# Fitting a helical minibinder to single-stranded DNA-binding protein

The surface this binder covers on single-stranded DNA-binding protein is a stretch of beta strands and their connecting loops. Tyrosine, tryptophan and phenylalanine rings lie along the strands among charged side chains, while the loops carry mostly small residues such as alanine and serine.

Target sequence: MNDIKLLGRLTGNPELKQSASGRVYAWFTVAVPRQNNREEADFIRCVAFDKLAQAIAQHCGKGRQVLAHGRLQVSTSTDAATQQTRYHHTVVVSNTHFLHDPNRATAAA

Starting binder, 72 residues: SMRMRLLKRRIRKLFARLVKAVPIKGKEHGKEDEYMVFIIQMEEKIKEAFKNGTELDFENIIQRMENFLARI

Folding the sequences together gives this model.
């Protein structure tokens, strides 16, 4: 079982894109506050496809709070110069709840 | 250089094979989204490498695409 839930805020405005194979997608990054130091955050790279990507691009901008559900996908590469393995992490999002929108002139969270 | 032009041509050819194969293989294996993550990541890496990349960057991109095609 690979299941991830992220509660956080978008770091920028998602851009809707189309892949070379024709599928619609959007990259976005979620800033998740750390439990022990609320002045720090983890920045989690996310991707969504199809209708969900469209919804995220339509409803979300920088600072939008979301609850994202998805799975962690890990890929590797080898740095030829150092021969070190590098790990790359992406959350493939399958569902999103759109929460507080700071651009609606409400109190900052 | 002539070698960079040859490597770019090979990258374009391999990427075209990925674009054709991934939707078919993704559906067959039940991994459509996972395989698409590879495509969109490679597309971004190719664009970056064609702007600012070295021959080593091109060779790494080729190797990643060849390995992926062999596994699916």

The binder's second helix lies across the target's Tyr25, Trp27 and Phe49. Its first helix meets the target loop at Ala20 and Ser21, and its third reaches another loop at Ala80.

Each round makes one or more substitutions in the best binder so far, called the reference. All structures and binding effects here come from computation, and only experiments could confirm them.

## 1. What does Leu56Glu do in the third helix?

The calculation sees little difference, and the reference stays. Leucine rests against the target's Ala80, whereas glutamate gives up that contact and puts a negative charge near the target's Asp79. The position seems fairly tolerant.

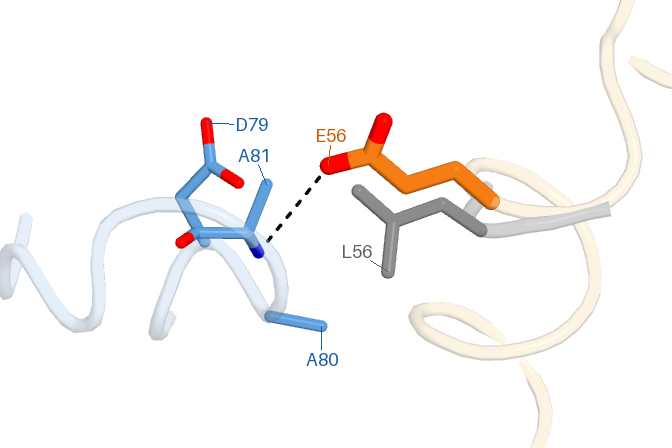
Leu56Glu beside target Asp79, Ala80 and Ala81, with the old side chain gray, the new one orange and target residues blue. Here and below, any dashes link polar atoms that lie close in one sampled model; only those that persist from model to model count as bonds in the text.

## 2. How do Ile40Tyr and Glu44Tyr fare together?

The pair is strongly disfavored by the calculation. In the reference's second helix, Ile40 nestles among the target's Tyr25, Trp27 and Phe49, while Glu44 forms salt bridges with target Lys17 and Arg45 and a hydrogen bond with Trp27. The variant cannot be placed reliably, so crowding by the larger rings is only a possible explanation.

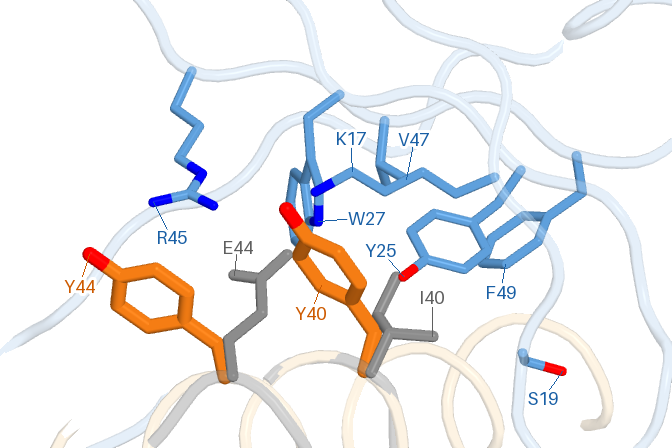
Ile40Tyr and Glu44Tyr laid onto the reference's pose, near target Lys17, Tyr25, Trp27 and Phe49.

## 3. What about Glu44Val alone?

By the model, this variant is less likely to bind. Valine is short and nonpolar, unable to make glutamate's salt bridges or hydrogen bond, and it keeps no lasting contact with the target.

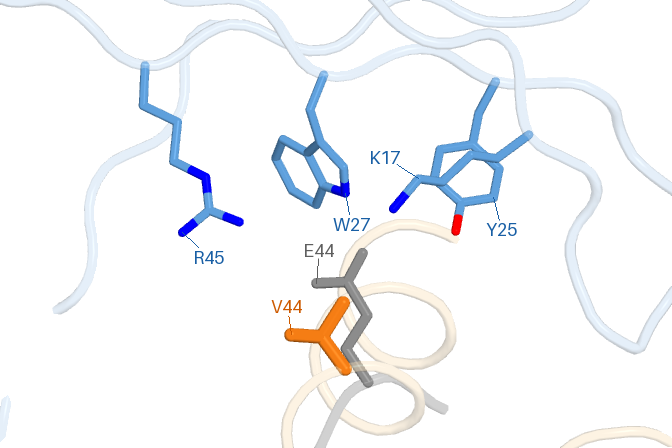
Glu44Val with target Lys17, Tyr25, Trp27 and Arg45.

## 4. What happens with Glu44Tyr and Leu56Ile?

The calculation disfavors them, so the starting design remains the reference. Neither new side chain holds a steady contact: position 44 loses the target's Lys17, Trp27 and Arg45, and position 56 loses target Ala80. Either loss could contribute.

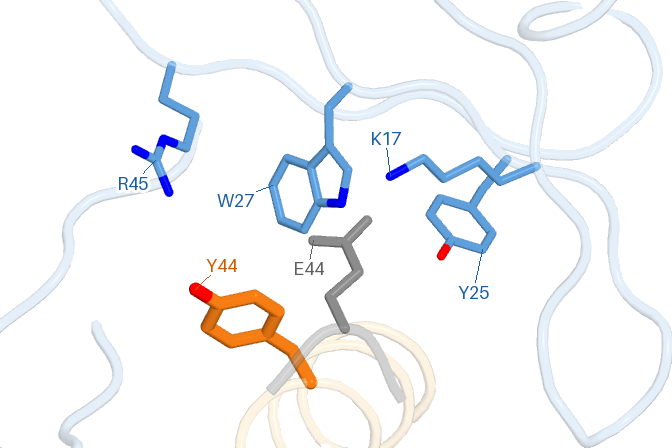
Glu44Tyr with target Lys17, Tyr25, Trp27 and Arg45.

## 5. Do Gln63Leu and Arg64Asn suit the third helix?

The pair is favored by the calculation and becomes the new reference. Gln63 has no regular partner on the target, but leucine settles against target Thr78 and Ala80. Arg64 only grazes the target's Ser77, whereas asparagine packs against it and hydrogen bonds to the Thr78 backbone.

Elsewhere, binder Asn60 gains a hydrogen bond to the target's Ala80 backbone, while binder Glu44 loses its packing against target Trp27 and its salt bridge to Arg45. A closer fit of the third helix plausibly explains the gain, though neither substitution can be credited alone.

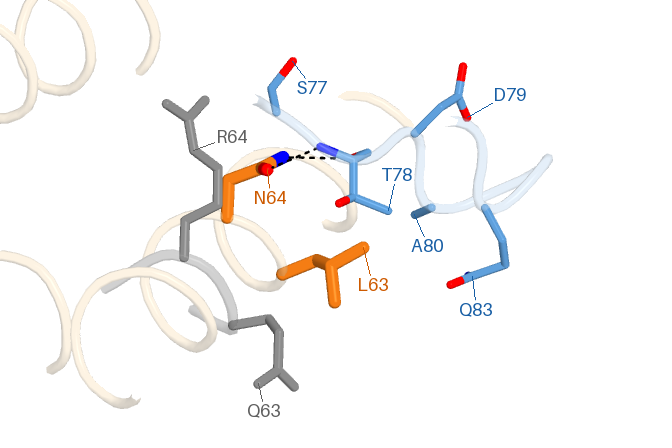
Gln63Leu and Arg64Asn beside target Ser77, Thr78 and Ala80.

## 6. How does Glu44Met compare?

It is far less likely to bind, by the model. In this reference, Glu44 pairs with the target's Lys17 and hydrogen bonds to its Tyr25 and Trp27. Methionine merely leans on Trp27. Although the site is lined with rings, it appears to need a partner for their polar groups and for the lysine's charge.

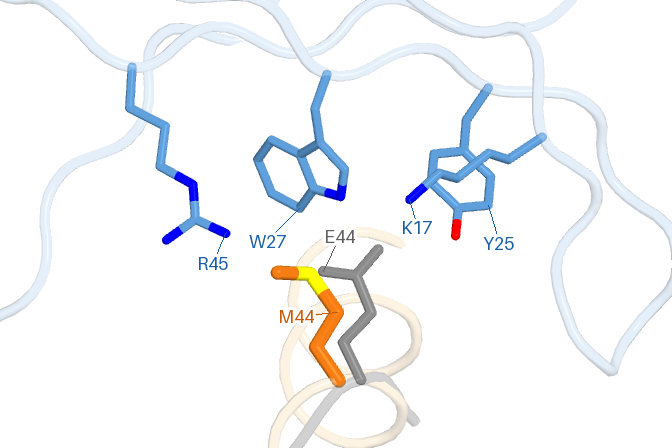
Glu44Met with target Lys17, Tyr25, Trp27 and Arg45.

## 7. What does Asn60Ser change?

The calculation has no real preference, and asparagine stays. Serine makes the same hydrogen bond to the target's Ala80 backbone, suggesting that either small polar side chain serves. Binder Glu44 also regains its packing against target Trp27 and its salt bridge to Arg45, without evident benefit.

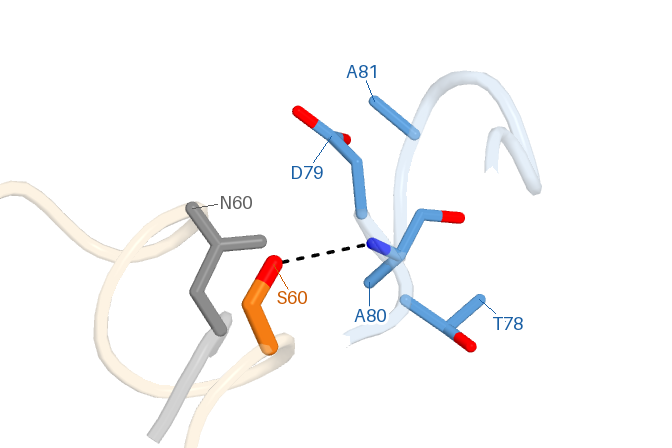
Asn60Ser beside target Thr78, Asp79, Ala80 and Ala81.

## 8. What comes of Ile39Met in the second helix?

The model finds this variant more likely to bind, and it becomes the reference. Isoleucine makes no sustained contact, while the longer, flexible methionine brushes the target's Ser19, Ala20 and Ser21. Extra reach may help, but such light contact hardly explains the result in full.

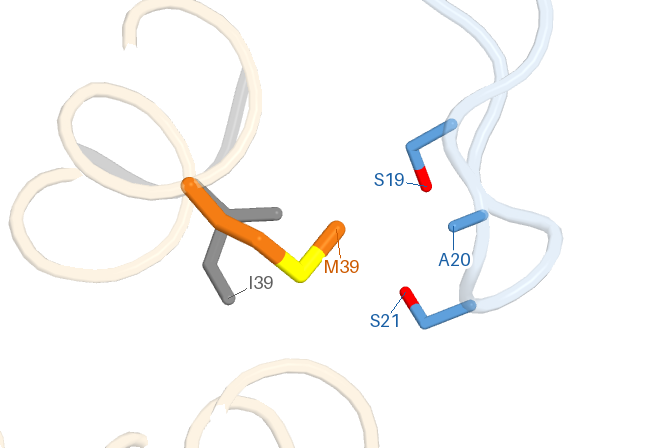
Ile39Met beside target Ser19, Ala20 and Ser21.

## 9. How do Gln41Met and Asn60Ser work together?

They come out about level with the reference and are not kept. Methionine in the second helix lies against the target's Trp27, as glutamine does, and also reaches its His88. Serine preserves the hydrogen bond to target Ala80. An added contact need not improve predicted binding.

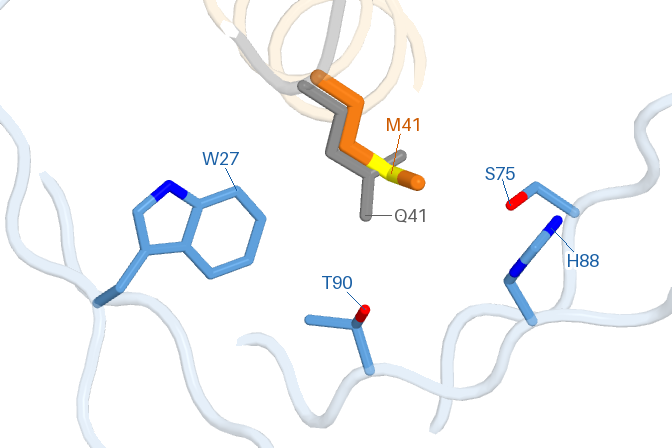
Gln41Met with target Trp27, Ser75, His88 and Thr90.

## 10. What follows from Val37Thr and Asn60Glu?

This combination is disfavored by the calculation. Val37, in the second helix, touches the target's Phe49 and Gln73, but the more polar threonine keeps only Gln73. Glutamate at position 60 rests on target Thr78 and forfeits the backbone hydrogen bond to Ala80, which binder Leu63 also stops touching. Both helices lose contacts, so the cost could come from either.

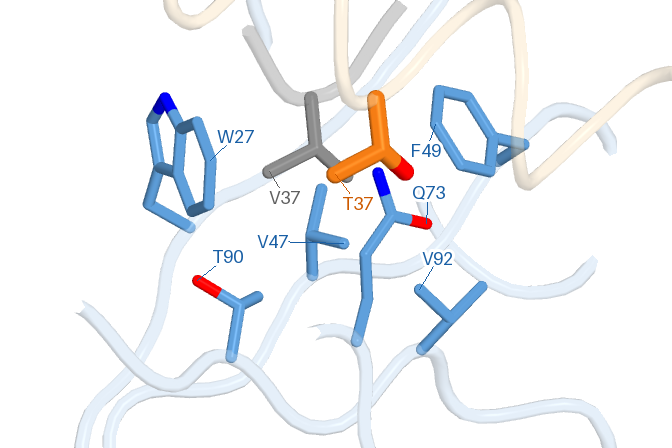
Val37Thr with target Val47, Phe49, Gln73 and Val92.

## 11. What about Arg5Glu with Asn60Ser?

The model rates binding about as likely as before, and the reference is unchanged. Position 5, in the first helix, has no stable target contact with either charge. Serine again holds the target's Ala80 backbone.

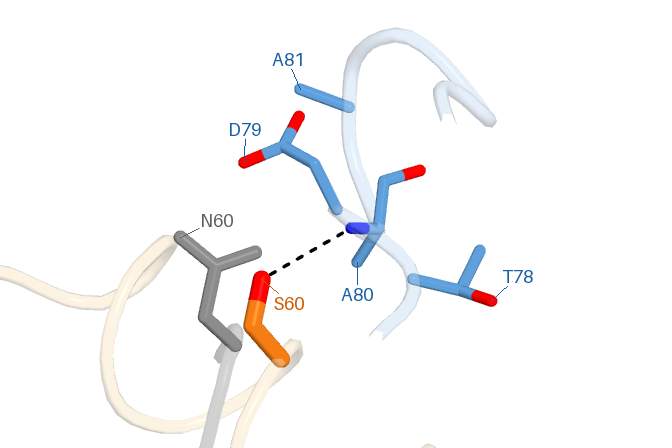
Asn60Ser with target Thr78, Asp79, Ala80 and Ala81.

## 12. How do Pro23Ile and Gln41Met fare?

The calculation favors them, and both enter the reference. In the first helix, proline only skims the target's Ser21, while isoleucine packs against it. Met41 maintains the contact with target Trp27, and binder Glu43 gains one with target Ser19. Fuller coverage around this loop is a plausible reason, although neither substitution is tested alone.

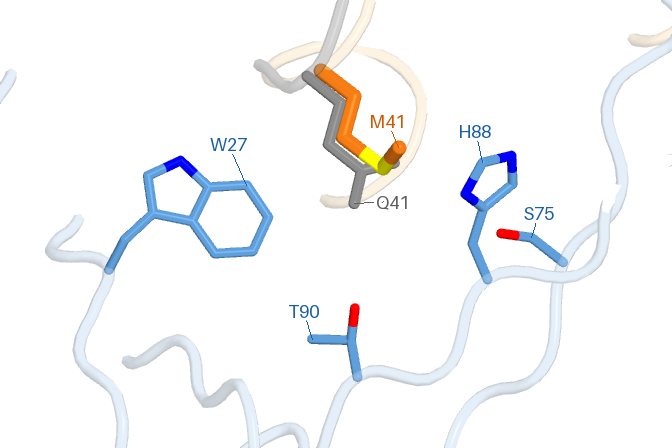
Gln41Met beside target Trp27, Ser75, His88 and Thr90.

## 13. What do Ile23Ser and Glu43Trp do?

Binding becomes much less likely, by the model. In the reference, Ile23 covers the target's Ser21, and second-helix Glu43 sits against target Ser19 and Ala20, hydrogen bonding to the latter's backbone. The variant has no dependable modelled position. Shrinking one side chain while enlarging the other may spoil the fit around the loop.

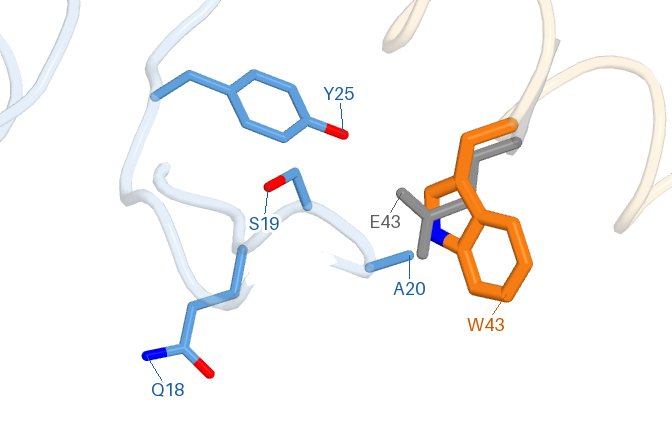
Glu43Trp with target Gln18, Ser19, Ala20 and Tyr25.

## 14. Where do Met36Tyr and Asn67Thr lead?

The calculation heavily disfavors the pair. Tyrosine in the second helix retains methionine's packing against target Arg23 and Phe49 and adds hydrogen bonds to target Ser19 and Ser21. However, binder Val19 and Ile23 lose their hold on that loop, as though the ring displaces the first helix. In the third helix, threonine also drops asparagine's faint contact with target Thr78.

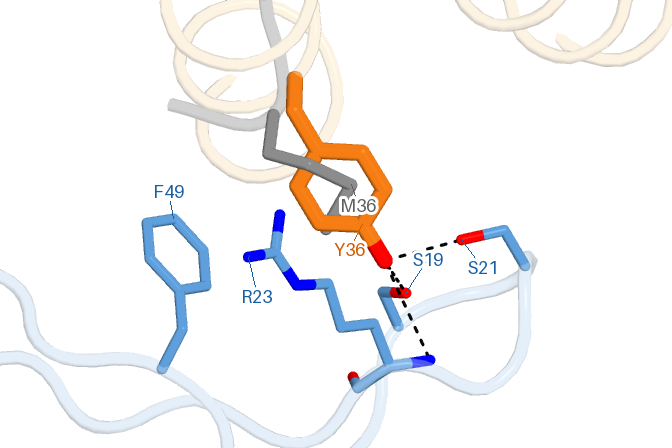
Met36Tyr with target Ser19, Ser21, Arg23 and Phe49.

## 15. How do Glu43Phe and Leu56Phe compare?

By the model, the variant is far less likely to bind. Phe56 touches both Ala80 and Ala81 of the target, where the reference's leucine meets only Ala81. But Phe43 loses glutamate's packing and backbone hydrogen bond, and binder Met39 slips off target Ser21. The losses at one loop probably outweigh any gain at the other.

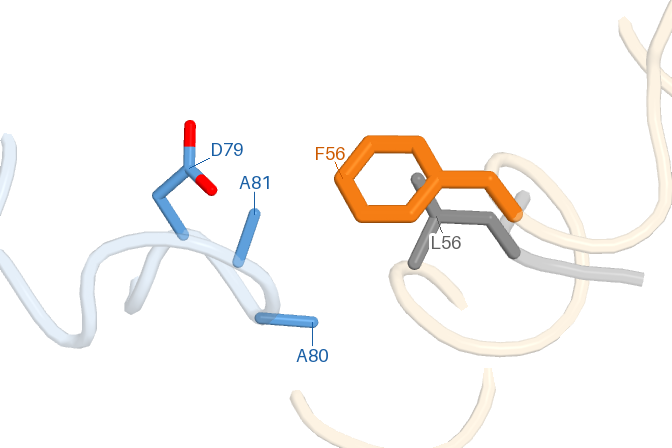
Leu56Phe beside target Asp79, Ala80 and Ala81.

## 16. What results from Asp33Tyr and Glu44Met?

These second-helix substitutions are strongly disfavored by the calculation. Asp33 forms a salt bridge with target Arg23 but sits near the like-charged Asp50. Tyrosine hydrogen bonds to that aspartate and packs against target Phe49 and Val92, while binder Glu32 takes over the salt bridge.

Meanwhile, Met44 again sacrifices glutamate's polar contacts, binder Glu34 loses its salt bridge to target Arg71, and binder Glu43 stops packing against target Ser19 and Ala20. Since Glu44Met alone is very costly in round 6, the effect of Asp33Tyr remains unknown.

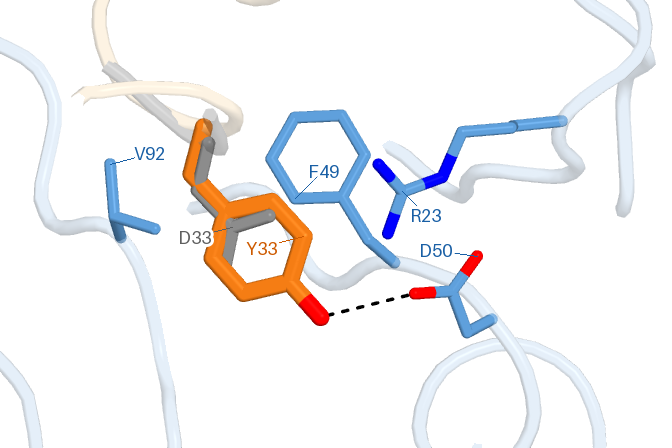
Asp33Tyr with target Arg23, Phe49, Asp50 and Val92.

## What this target wants from a binder

The best design is the reference from round 12, carrying Pro23Ile, Ile39Met, Gln41Met, Gln63Leu and Arg64Asn. The calculation strongly favors it over the start and models its interface with confidence.

Final binder: SMRMRLLKRRIRKLFARLVKAVIIKGKEHGKEDEYMVFMIMMEEKIKEAFKNGTELDFENIILNMENFLARI

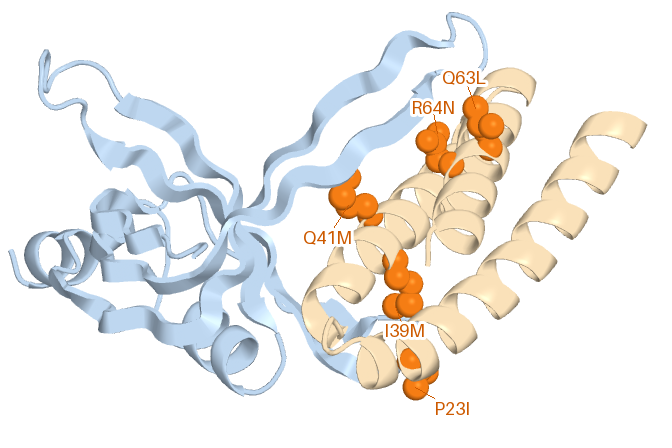
The final complex, with the target pale blue, the binder pale orange and side chains that differ from the start as orange spheres.

The predictions favor a second helix that covers the target's aromatic rings with nonpolar side chains: Met36, Val37, Ile40 and Met41. Acidic residues flank them, with binder Asp33, Glu34 and Glu44 meeting target Arg23, Arg71 and Lys17, respectively. The evidence is clearest for Glu44, since every variant that replaces it is disfavored.

Around the target's Ala20, the favored design combines packing from binder Phe15, Val19, Ile23 and Met39 with a hydrogen bond from Glu43 to the target backbone. Along target Ser77 to Ala80, it uses binder Leu63 for packing and short polar side chains to bond to the backbone: Asn64, and asparagine or serine at position 60. Binder positions 5 and 56 appear more forgiving.

The predictions argue against trading these polar contacts for hydrophobic bulk. Every variant that adds an aromatic ring to the second helix is disfavored, although each also carries another substitution. A new contact is best judged alongside the contacts lost elsewhere.